# Designing a minibinder for an arginine-rich face of a DUF6705 family protein

The binder in this post covers a broad face of its target built mostly from strands and loops. Arginines dot that face and give it strong positive charge. At one end lies a greasy loop with a phenylalanine and a tyrosine; at the other, a short helix offers a tryptophan and another tyrosine. A good partner has to deal with both the charge and the grease.

The target is a DUF6705 family protein from an uncultured *Flavobacterium* species. The structures and binding outcomes described here all came from a structure prediction model, and none was measured in a laboratory.

Target sequence: MKKITIIAILLLSALQSKAQNIVPVEKAIDYWTVNKGIPADTYLKDVNNLFAPYIGIWKGTINNKTYTFFITKITETGNSRSEDVLIIHHLIVDNMGSTLEDTRLSKTRPHMRGWHFSKDLTYYSLRYIGENSRCGRKGQIFVKRVNATTISLRLSPQPEPDMYNFTRCPGGKMAEQILPTETPVTLVKQ

Starting binder, 64 residues: MKPVSEYEDLDDFFDDAYLYPDKPFTTKDLYDMYRSLKSQGLSDKEILEILYEIFYRFYFKRDR

Structure prediction before any mutation:
Amino acid sequence: MKKITIIAILLLSALQSKAQNIVPVEKAIDYWTVNKGIPADTYLKDVNNLFAPYIGIWKGTINNKTYTFFITKITETGNSRSEDVLIIHHLIVDNMGSTLEDTRLSKTRPHMRGWHFSKDLTYYSLRYIGENSRCGRKGQIFVKRVNATTISLRLSPQPEPDMYNFTRCPGGKMAEQILPTETPVTLVKQ
Amino acid sequence: MKPVSEYEDLDDFFDDAYLYPDKPFTTKDLYDMYRSLKSQGLSDKEILEILYEIFYRFYFKRDR
């Protein structure tokens, strides 16, 4: 009798612990531009498969640099809030074959973590932290689908990057950006 | 985000915090709080734990 009652209580508790409100991930912009973040018990989920065209390995060349981006979808789960986002790892080499930045095996962070789609769904934005973030290699990335096999990527560097550092950039001179900031790089699916 | 004990220093934490949307709580807000806490005599390690809990609460914990 007591064993049956305990089992019933445990089963009821398990069933109630999974209640979340599912919201399409493309609505994220509504929470991040005009609201106070994701409401409690909300899962911003990719229910319409908007991330699928972006997932994969993408390669392109501009300004004597070759860029390889590894784009995946993850679900970031908290105690009450969950979110589907794109994560990008990357390899950037110059025309001499020297590695300028390589985050393929980074264990510290994703270095490019998704924020939201634009309201018209024409691009997806991410935040970027480079290997030399102390000297200004950080900002907002915009990824745009060009066609079935082609995307483009551009960086808008963070203004006033020094305000986010506790260890100052050595010498105080900001590093040049290695991601394209003017003309986007065109990337072909591998 | 990683567990608070895995951050080496405040710069390591702020790099992770930067990757998240800046509403309702910006990275600048965290830096301003750091300056206030530092002026009160707290160590960087104590400040890291406080700022991590504040940031984590906004993004991951239920506020009940």

The starting binder was a small bundle of three helices. Helix 1 did most of the work. Its acids D11, D12, D15 and D16 formed salt bridges with target R134 and R109, while Y18 and L19 lay over the strands around target R127 and I129. L10 and F14, joined by Y31 and Y34 from helix 2, packed against target F166. Helix 3 added F60, which paired backbone to backbone with target N79 and S80. This design was the first baseline.

## D15K + Y18T

Both mutations fell in helix 1. D15 packed on target R109 and I129, formed a salt bridge with R109 and hydrogen-bonded to S133. Y18 lay across R127, I129, K138, G139 and Q158, with hydrogen bonds to Q158 and the backbone of G139. The mutant was predicted to bind far worse, so the baseline stayed. The model found no trustworthy placement, leaving no new contacts to read. Putting a positive lysine near R109 probably hurt, though the loss of the Y18 ring could be equally to blame.

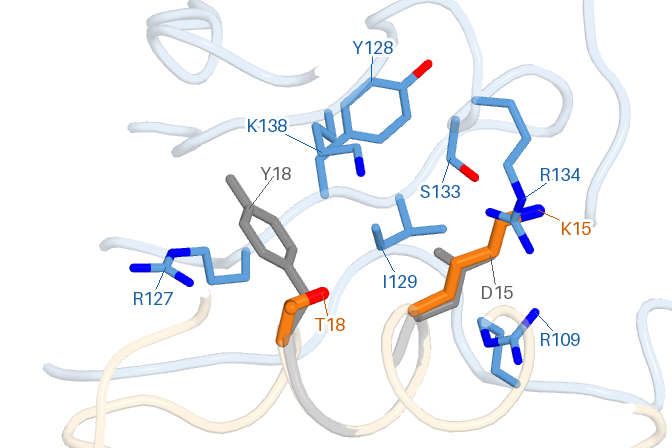
D15K and Y18T laid onto the baseline's pose, near target R109, R127, I129 and S133, with old side chains in gray, new ones in orange and target residues in blue. Only one of the repeated predictions is pictured each time, with dashes for its possible hydrogen bonds; some don't hold up in repeat predictions, and the text doesn't count them.

## D16T + L19Y + F60M

D16 formed a salt bridge with target R109. L19 packed on R109, P110, R113, R127 and I129, and F60 in helix 3 packed on E76 and G78 beside its backbone pairing. Predicted affinity fell sharply, and the baseline was kept. Again there was no reliable pose, so the three mutations could not be told apart. D16T did remove a negative charge that had faced an arginine, which is a plausible part of the loss.

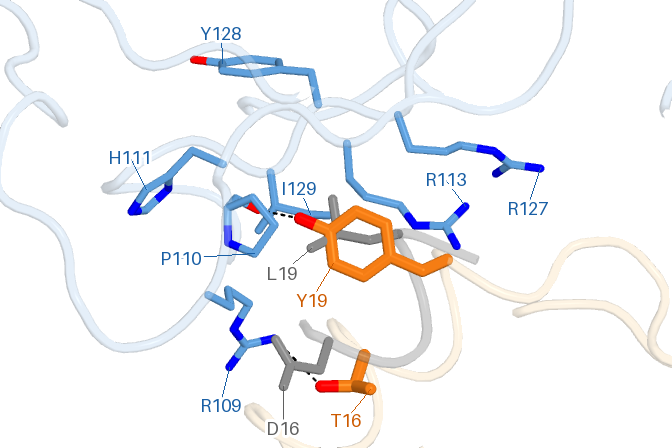
L19Y and D16T near target R109, P110, R113, R127 and I129.

## Y18F + R62G

Y18F removed only the hydroxyl from the tyrosine described above. R62, in the loop after helix 3, formed a salt bridge with target D41 and packed on S80. The mutant was predicted to bind about as well as the baseline, which was not replaced. F18 lost both side-chain hydrogen bonds but still packed on R127, I129, G139 and Q158, while G62 only grazed S80 and R81. The aromatic ring at 18 probably mattered more than its hydroxyl.

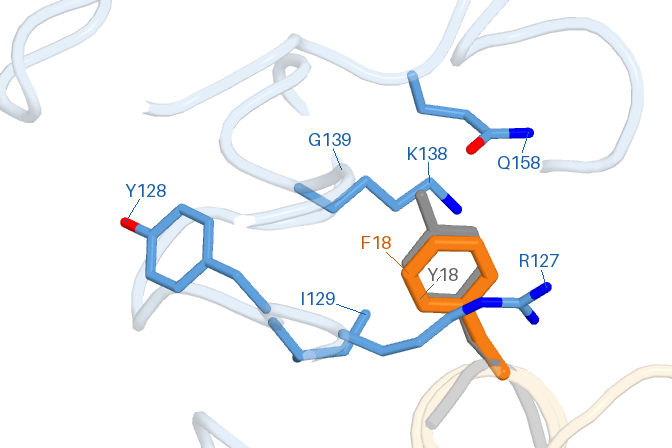
Y18F near target R127, I129, K138, G139 and Q158.

## P21D + K23P

These positions sat in the loop between helices 1 and 2. P21 packed on target W32 and W115, and K23 packed on W32. The mutant was predicted to bind better and became the new baseline. D21 formed a salt bridge with target R127, and P23 packed on W32, K36 and G37. An acid facing an arginine is a likely source of the gain, but the two mutations were never separated.

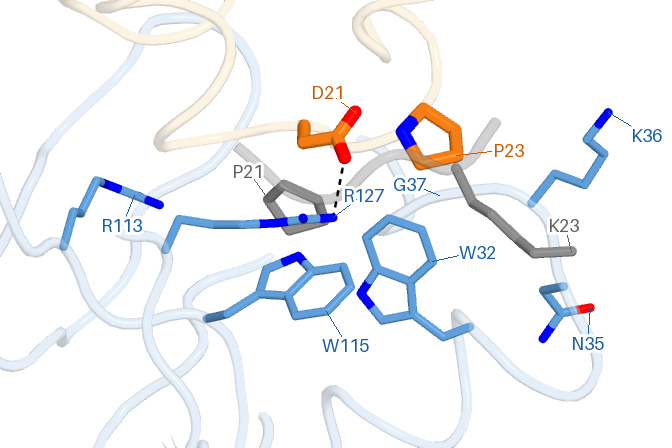
K23P and P21D near target W32, K36, G37, W115 and R127.

## D22P + P24E + Y59K

In the new baseline, D22 packed on target W32 and formed a salt bridge with R81. P24 had no lasting contact, and Y59 in helix 3 packed on and hydrogen-bonded to R81. The modelled interaction got stronger, and this mutant was carried forward. P22 did little, but E24 took over the salt bridge with R81, packed on G37 and hydrogen-bonded to the backbone of I38. K59 found an opposite charge in E83, despite sitting near the positive R113. The better-placed charges plausibly helped as a group.

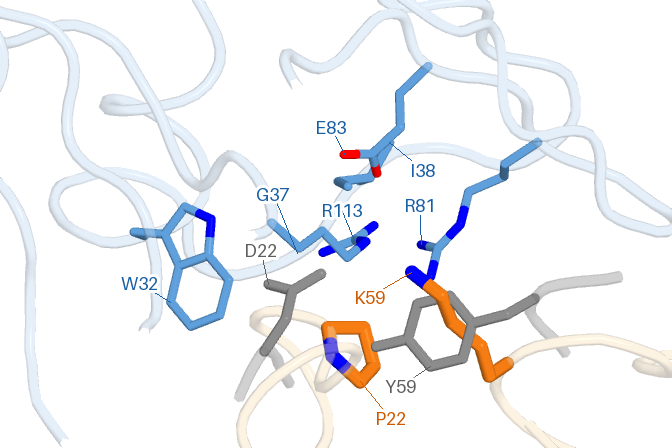
Y59K and D22P near target W32, R81, E83 and R113.

## E8Y + Y20W + F58S

E8, just before helix 1, formed a salt bridge with target R134. Y20, at the end of that helix, packed on P110 and R113, and F58 in helix 3 only brushed R81. The mutant was expected to be a much weaker binder, and the baseline held. Y8 made no lasting contact, W20 packed on E76 and R113 instead, and S58 still only brushed R81. The lost charge pair at E8 may have contributed, but it seems too small to explain such a drop alone.

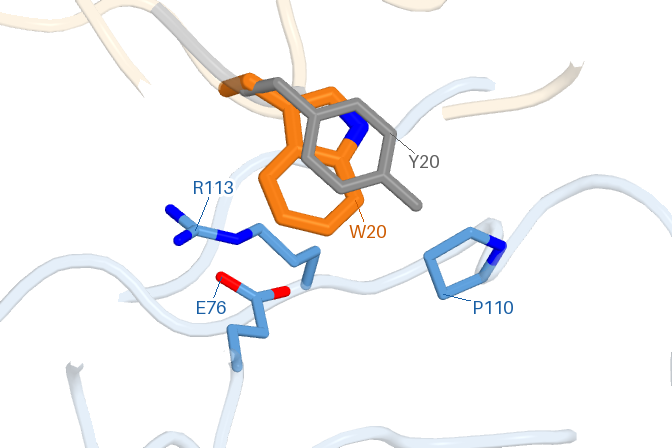
Y20W near target E76, P110 and R113.

## P23A + K28E

P23 now packed on target Y31, W32, G37 and I38. K28, in helix 2, lightly touched Y164. A large loss in affinity was predicted, and the baseline did not change. A23 kept its contacts with Y31, W32 and G37 but not I38, while E28 touched nothing steadily. Alanine is smaller than proline and offers less surface to the tryptophan, yet the modelled contacts changed too little to account for the size of the loss.

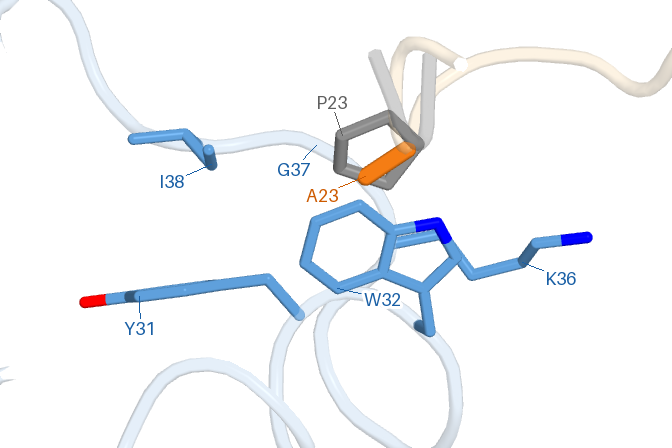
P23A near target Y31, W32, G37 and I38.

## F14V + Y34F

F14 and Y34, from helices 1 and 2, both packed on target F166. The mutant was predicted to bind much worse and was set aside. Neither V14 nor F34 kept a steady contact with the target, and nearby E8 lost its salt bridge with R134. Valine is smaller than phenylalanine and has no ring, so it probably could not fill the same space against F166. How much Y34F added is unknown.

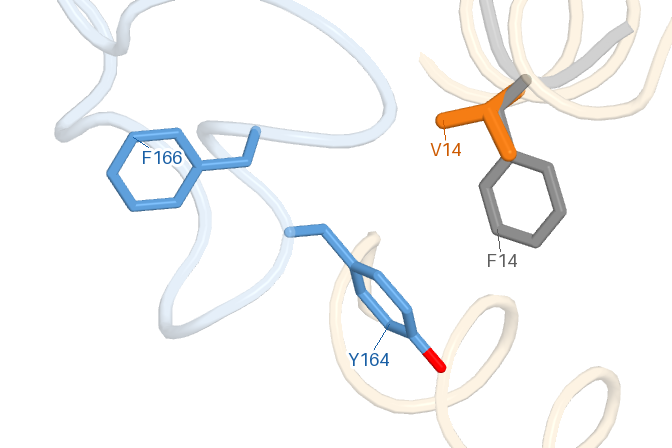
F14V near target Y164 and F166.

## K2I + D12E + Y18H

K2, near the start of the chain, sat close to target R109, a pairing of like charges. D12 bonded to R109 through both its backbone and its charged side chain. Y18 packed on R127, I129 and G139. Predicted affinity fell by a wide margin, so the baseline stayed in place. No dependable pose emerged, and contacts could not show which mutation did the damage. Histidine is more polar than tyrosine and may have suited this spot less well.

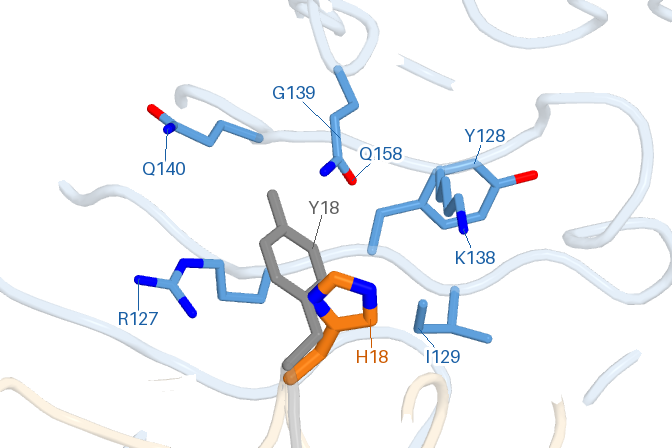
Y18H laid onto the baseline's pose, near target R127, I129, G139 and Q158.

## D9S + Y18F + E24D

D9 formed a salt bridge with target R134, Y18 held its usual place over the strands, and E24 held R81 and the backbone of I38. The modelled interaction became much weaker, and the baseline was retained. The whole binder shifted. F18 still packed well, but S9 made no lasting contact and D24 merely brushed N35. Aspartate is shorter than glutamate, which may be why it lost the partners of E24.

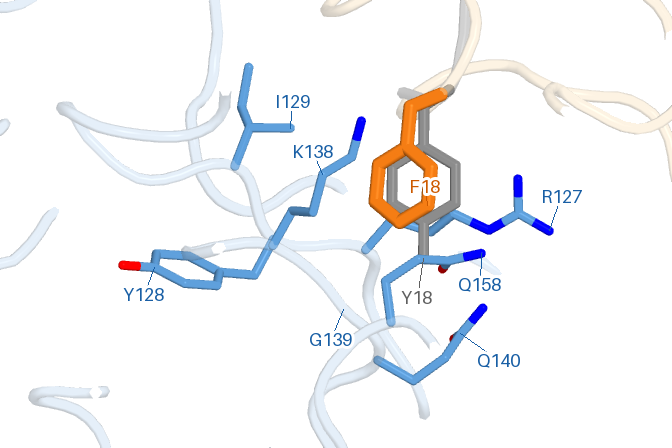
Y18F near target R127, I129, K138, G139 and Q158.

## Y7F + Y20W + P23R

Y7 barely met target R109, Y20 packed on P110 and R113, and P23 covered Y31, W32, G37 and I38. This mutant, too, was predicted to bind far worse, and the baseline remained. F7 behaved like Y7, W20 packed only on E76, and R23 reached W32, G37 and W115. E24 also lost its hydrogen bond to the backbone of I38. Adding a positive charge to a binder for such a positive surface was probably unhelpful, though Y20W may share the blame.

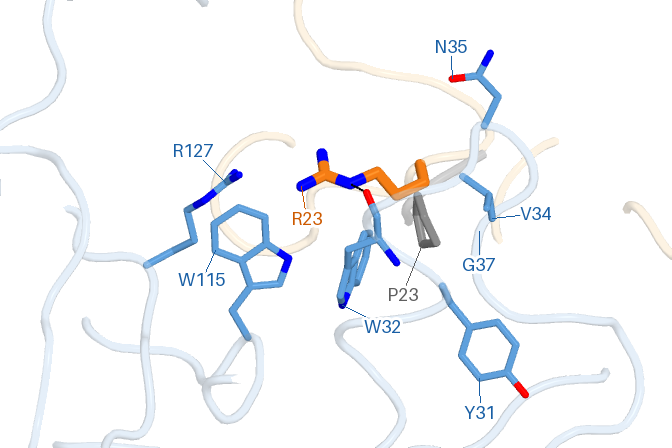
P23R near target Y31, W32, G37 and W115.

## K2R + K61G

K2 still sat near target R109 without a favorable contact of its own. K61, in the loop after helix 3, just touched N79. The mutant was predicted to bind better and became the new baseline. R2 packed on T108 and hydrogen-bonded to its backbone, though it remained close to R109. G61 touched N79 and S80 only lightly. D15 now paired with R134, while E8 and D9 let go of it. The new bond from R2 is the likeliest visible reason for the gain, but K61G was not tested separately.

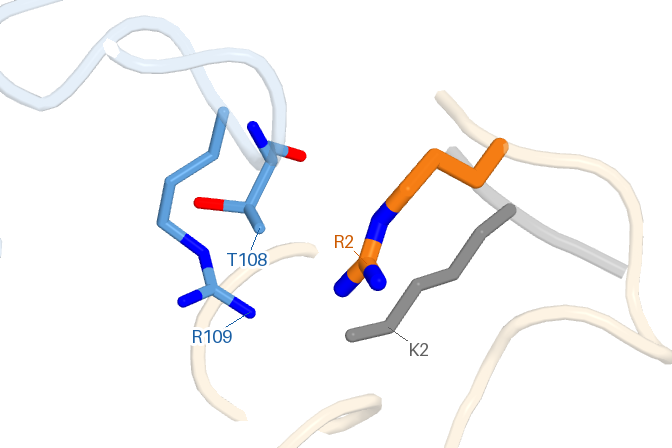
K2R near target T108 and R109.

## Y18F + D63S

Y18 packed on target R127, I129 and G139 and hydrogen-bonded to Q158. D63, near the end of the chain, hydrogen-bonded to N79. Predicted affinity was essentially unchanged, and the baseline was not replaced. F18 kept the packing and still lay against Q158, while S63 only grazed N79. Two hydrogen bonds disappeared at little predicted cost, which suggests that neither was central.

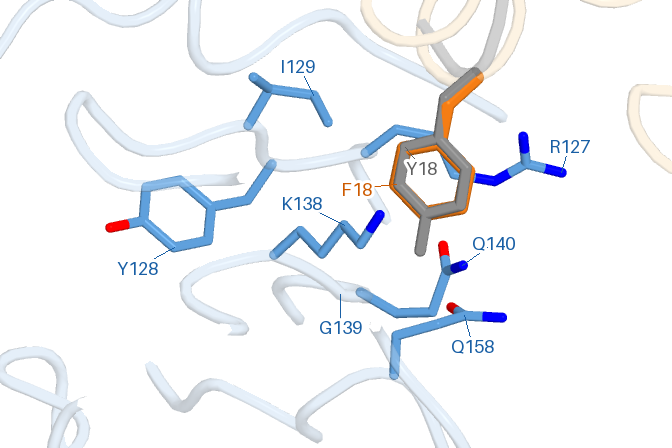
Y18F near target R127, I129, G139 and Q158.

## R2Q + K28F + Y31M

R2 held the backbone of target T108, K28 lightly touched Y164, and Y31 packed on Y164 and F166. The mutant was predicted to be a far weaker binder, and the baseline stood. Q2 lost its hold on T108, whereas F28 and M31 touched the same residues as before. The missing R2 contact is the clearest change, and glutamine lacks arginine's charge, but the effects of the helix 2 mutations could not be ruled out.

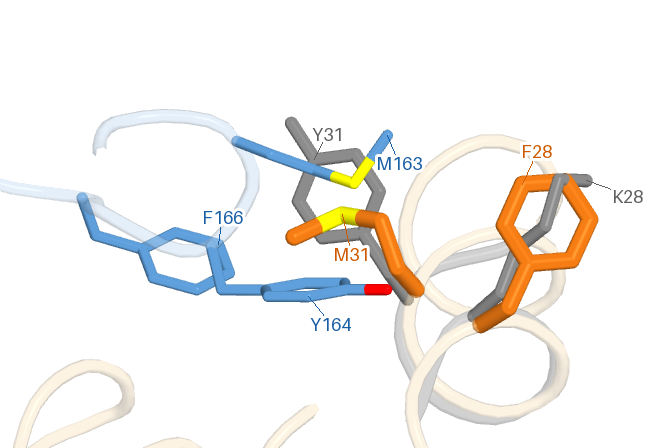
Y31M and K28F near target M163, Y164 and F166.

## L10I + Y20M + Y34F

L10 and Y34 packed on target F166, while Y20 packed on E76, P110 and R113. The mutant was predicted to bind worse, and the baseline was kept. I10 and F34 had no steady contact, and M20 kept only R113. The weakened greasy contact with F166 is a reasonable explanation, but methionine also gave up the aromatic ring at position 20.

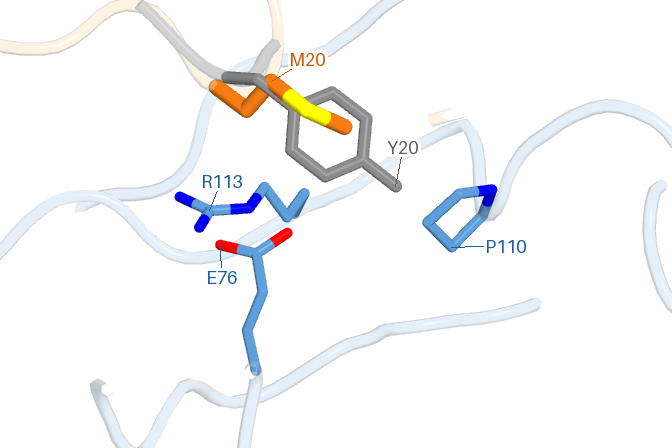
Y20M near target E76, P110 and R113.

## Y18L + R62L

Y18 kept its packing on target R127, I129 and G139 and its bond to Q158. R62 now only skimmed N79. A predicted loss followed, and the baseline was unchanged. L18 packed on I129 and Y164 but no longer on R127 or G139, while L62 touched N79 as lightly as before. Leucine is greasy but not aromatic, so the missing ring is a likely cause.

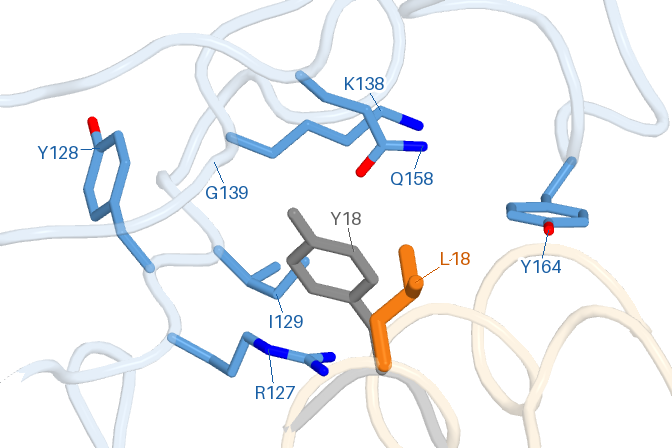
Y18L near target R127, I129, G139, Q158 and Y164.

## R2M + Y18V

R2 held target T108, and Y18 sat in its usual place. The mutant was expected to bind far more weakly, and it was not carried forward. M2 lost T108 altogether, and V18 packed on I129 alone. Both replacements gave up something useful: an uncharged side chain replaced arginine, and a small one replaced a broad ring. The two effects could not be separated.

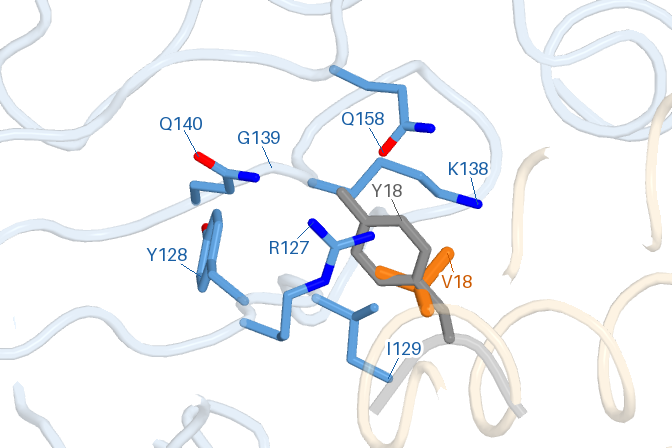
Y18V near target R127, I129, G139 and Q158.

## The best design

The strongest predicted binder was the mutant that introduced K2R + K61G on top of P21D, D22P, K23P, P24E and Y59K. It was predicted to bind far better than the starting design.

Final binder: MRPVSEYEDLDDFFDDAYLYDPPEFTTKDLYDMYRSLKSQGLSDKEILEILYEIFYRFKFGRDR

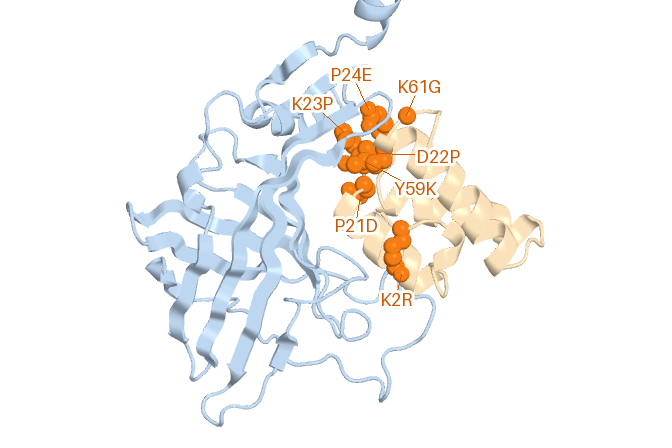
The whole final complex, with the target in pale blue, the binder in pale orange and the side chains that differ from the start as orange spheres.

## What this target wants from a binder

The predictions favor acids opposite the target's arginines. In helix 1, D11, D12, D15 and D16 faced R134 and R109, and every mutant that altered D12, D15 or D16 was predicted to do much worse, always alongside other changes. D21 and E24 extended the pattern to R127 and R81. At 24, glutamate looked better than the shorter aspartate. Single salt bridges could still be traded: E8 and D9 released R134 in the best design.

Position 18 favors a flat aromatic ring over R127, I129 and G139. Phenylalanine matched tyrosine in two mutants, and its one poor result came with D9S and E24D. Threonine, histidine, leucine and valine appeared only in mutants predicted to be weaker. Tyrosine is also the safer choice at 20, since tryptophan and methionine appeared only in losing combinations.

Around F166, the predictions favor keeping L10, F14 and Y34 large and greasy or aromatic. At 23, proline suited the surface near W32 better than alanine or arginine seemed to, though neither was tested alone.

Positive charge needs a specific partner. R2 had the backbone of T108, and K59 had E83; isoleucine, glutamine and methionine at position 2 all belonged to much weaker predicted binders. The chain's end was more forgiving, as R62G and D63S each came with little predicted change. What to avoid, then, is unpaired positive charge facing the arginines, small side chains at 14 and 18, and the loss of several anchors at once.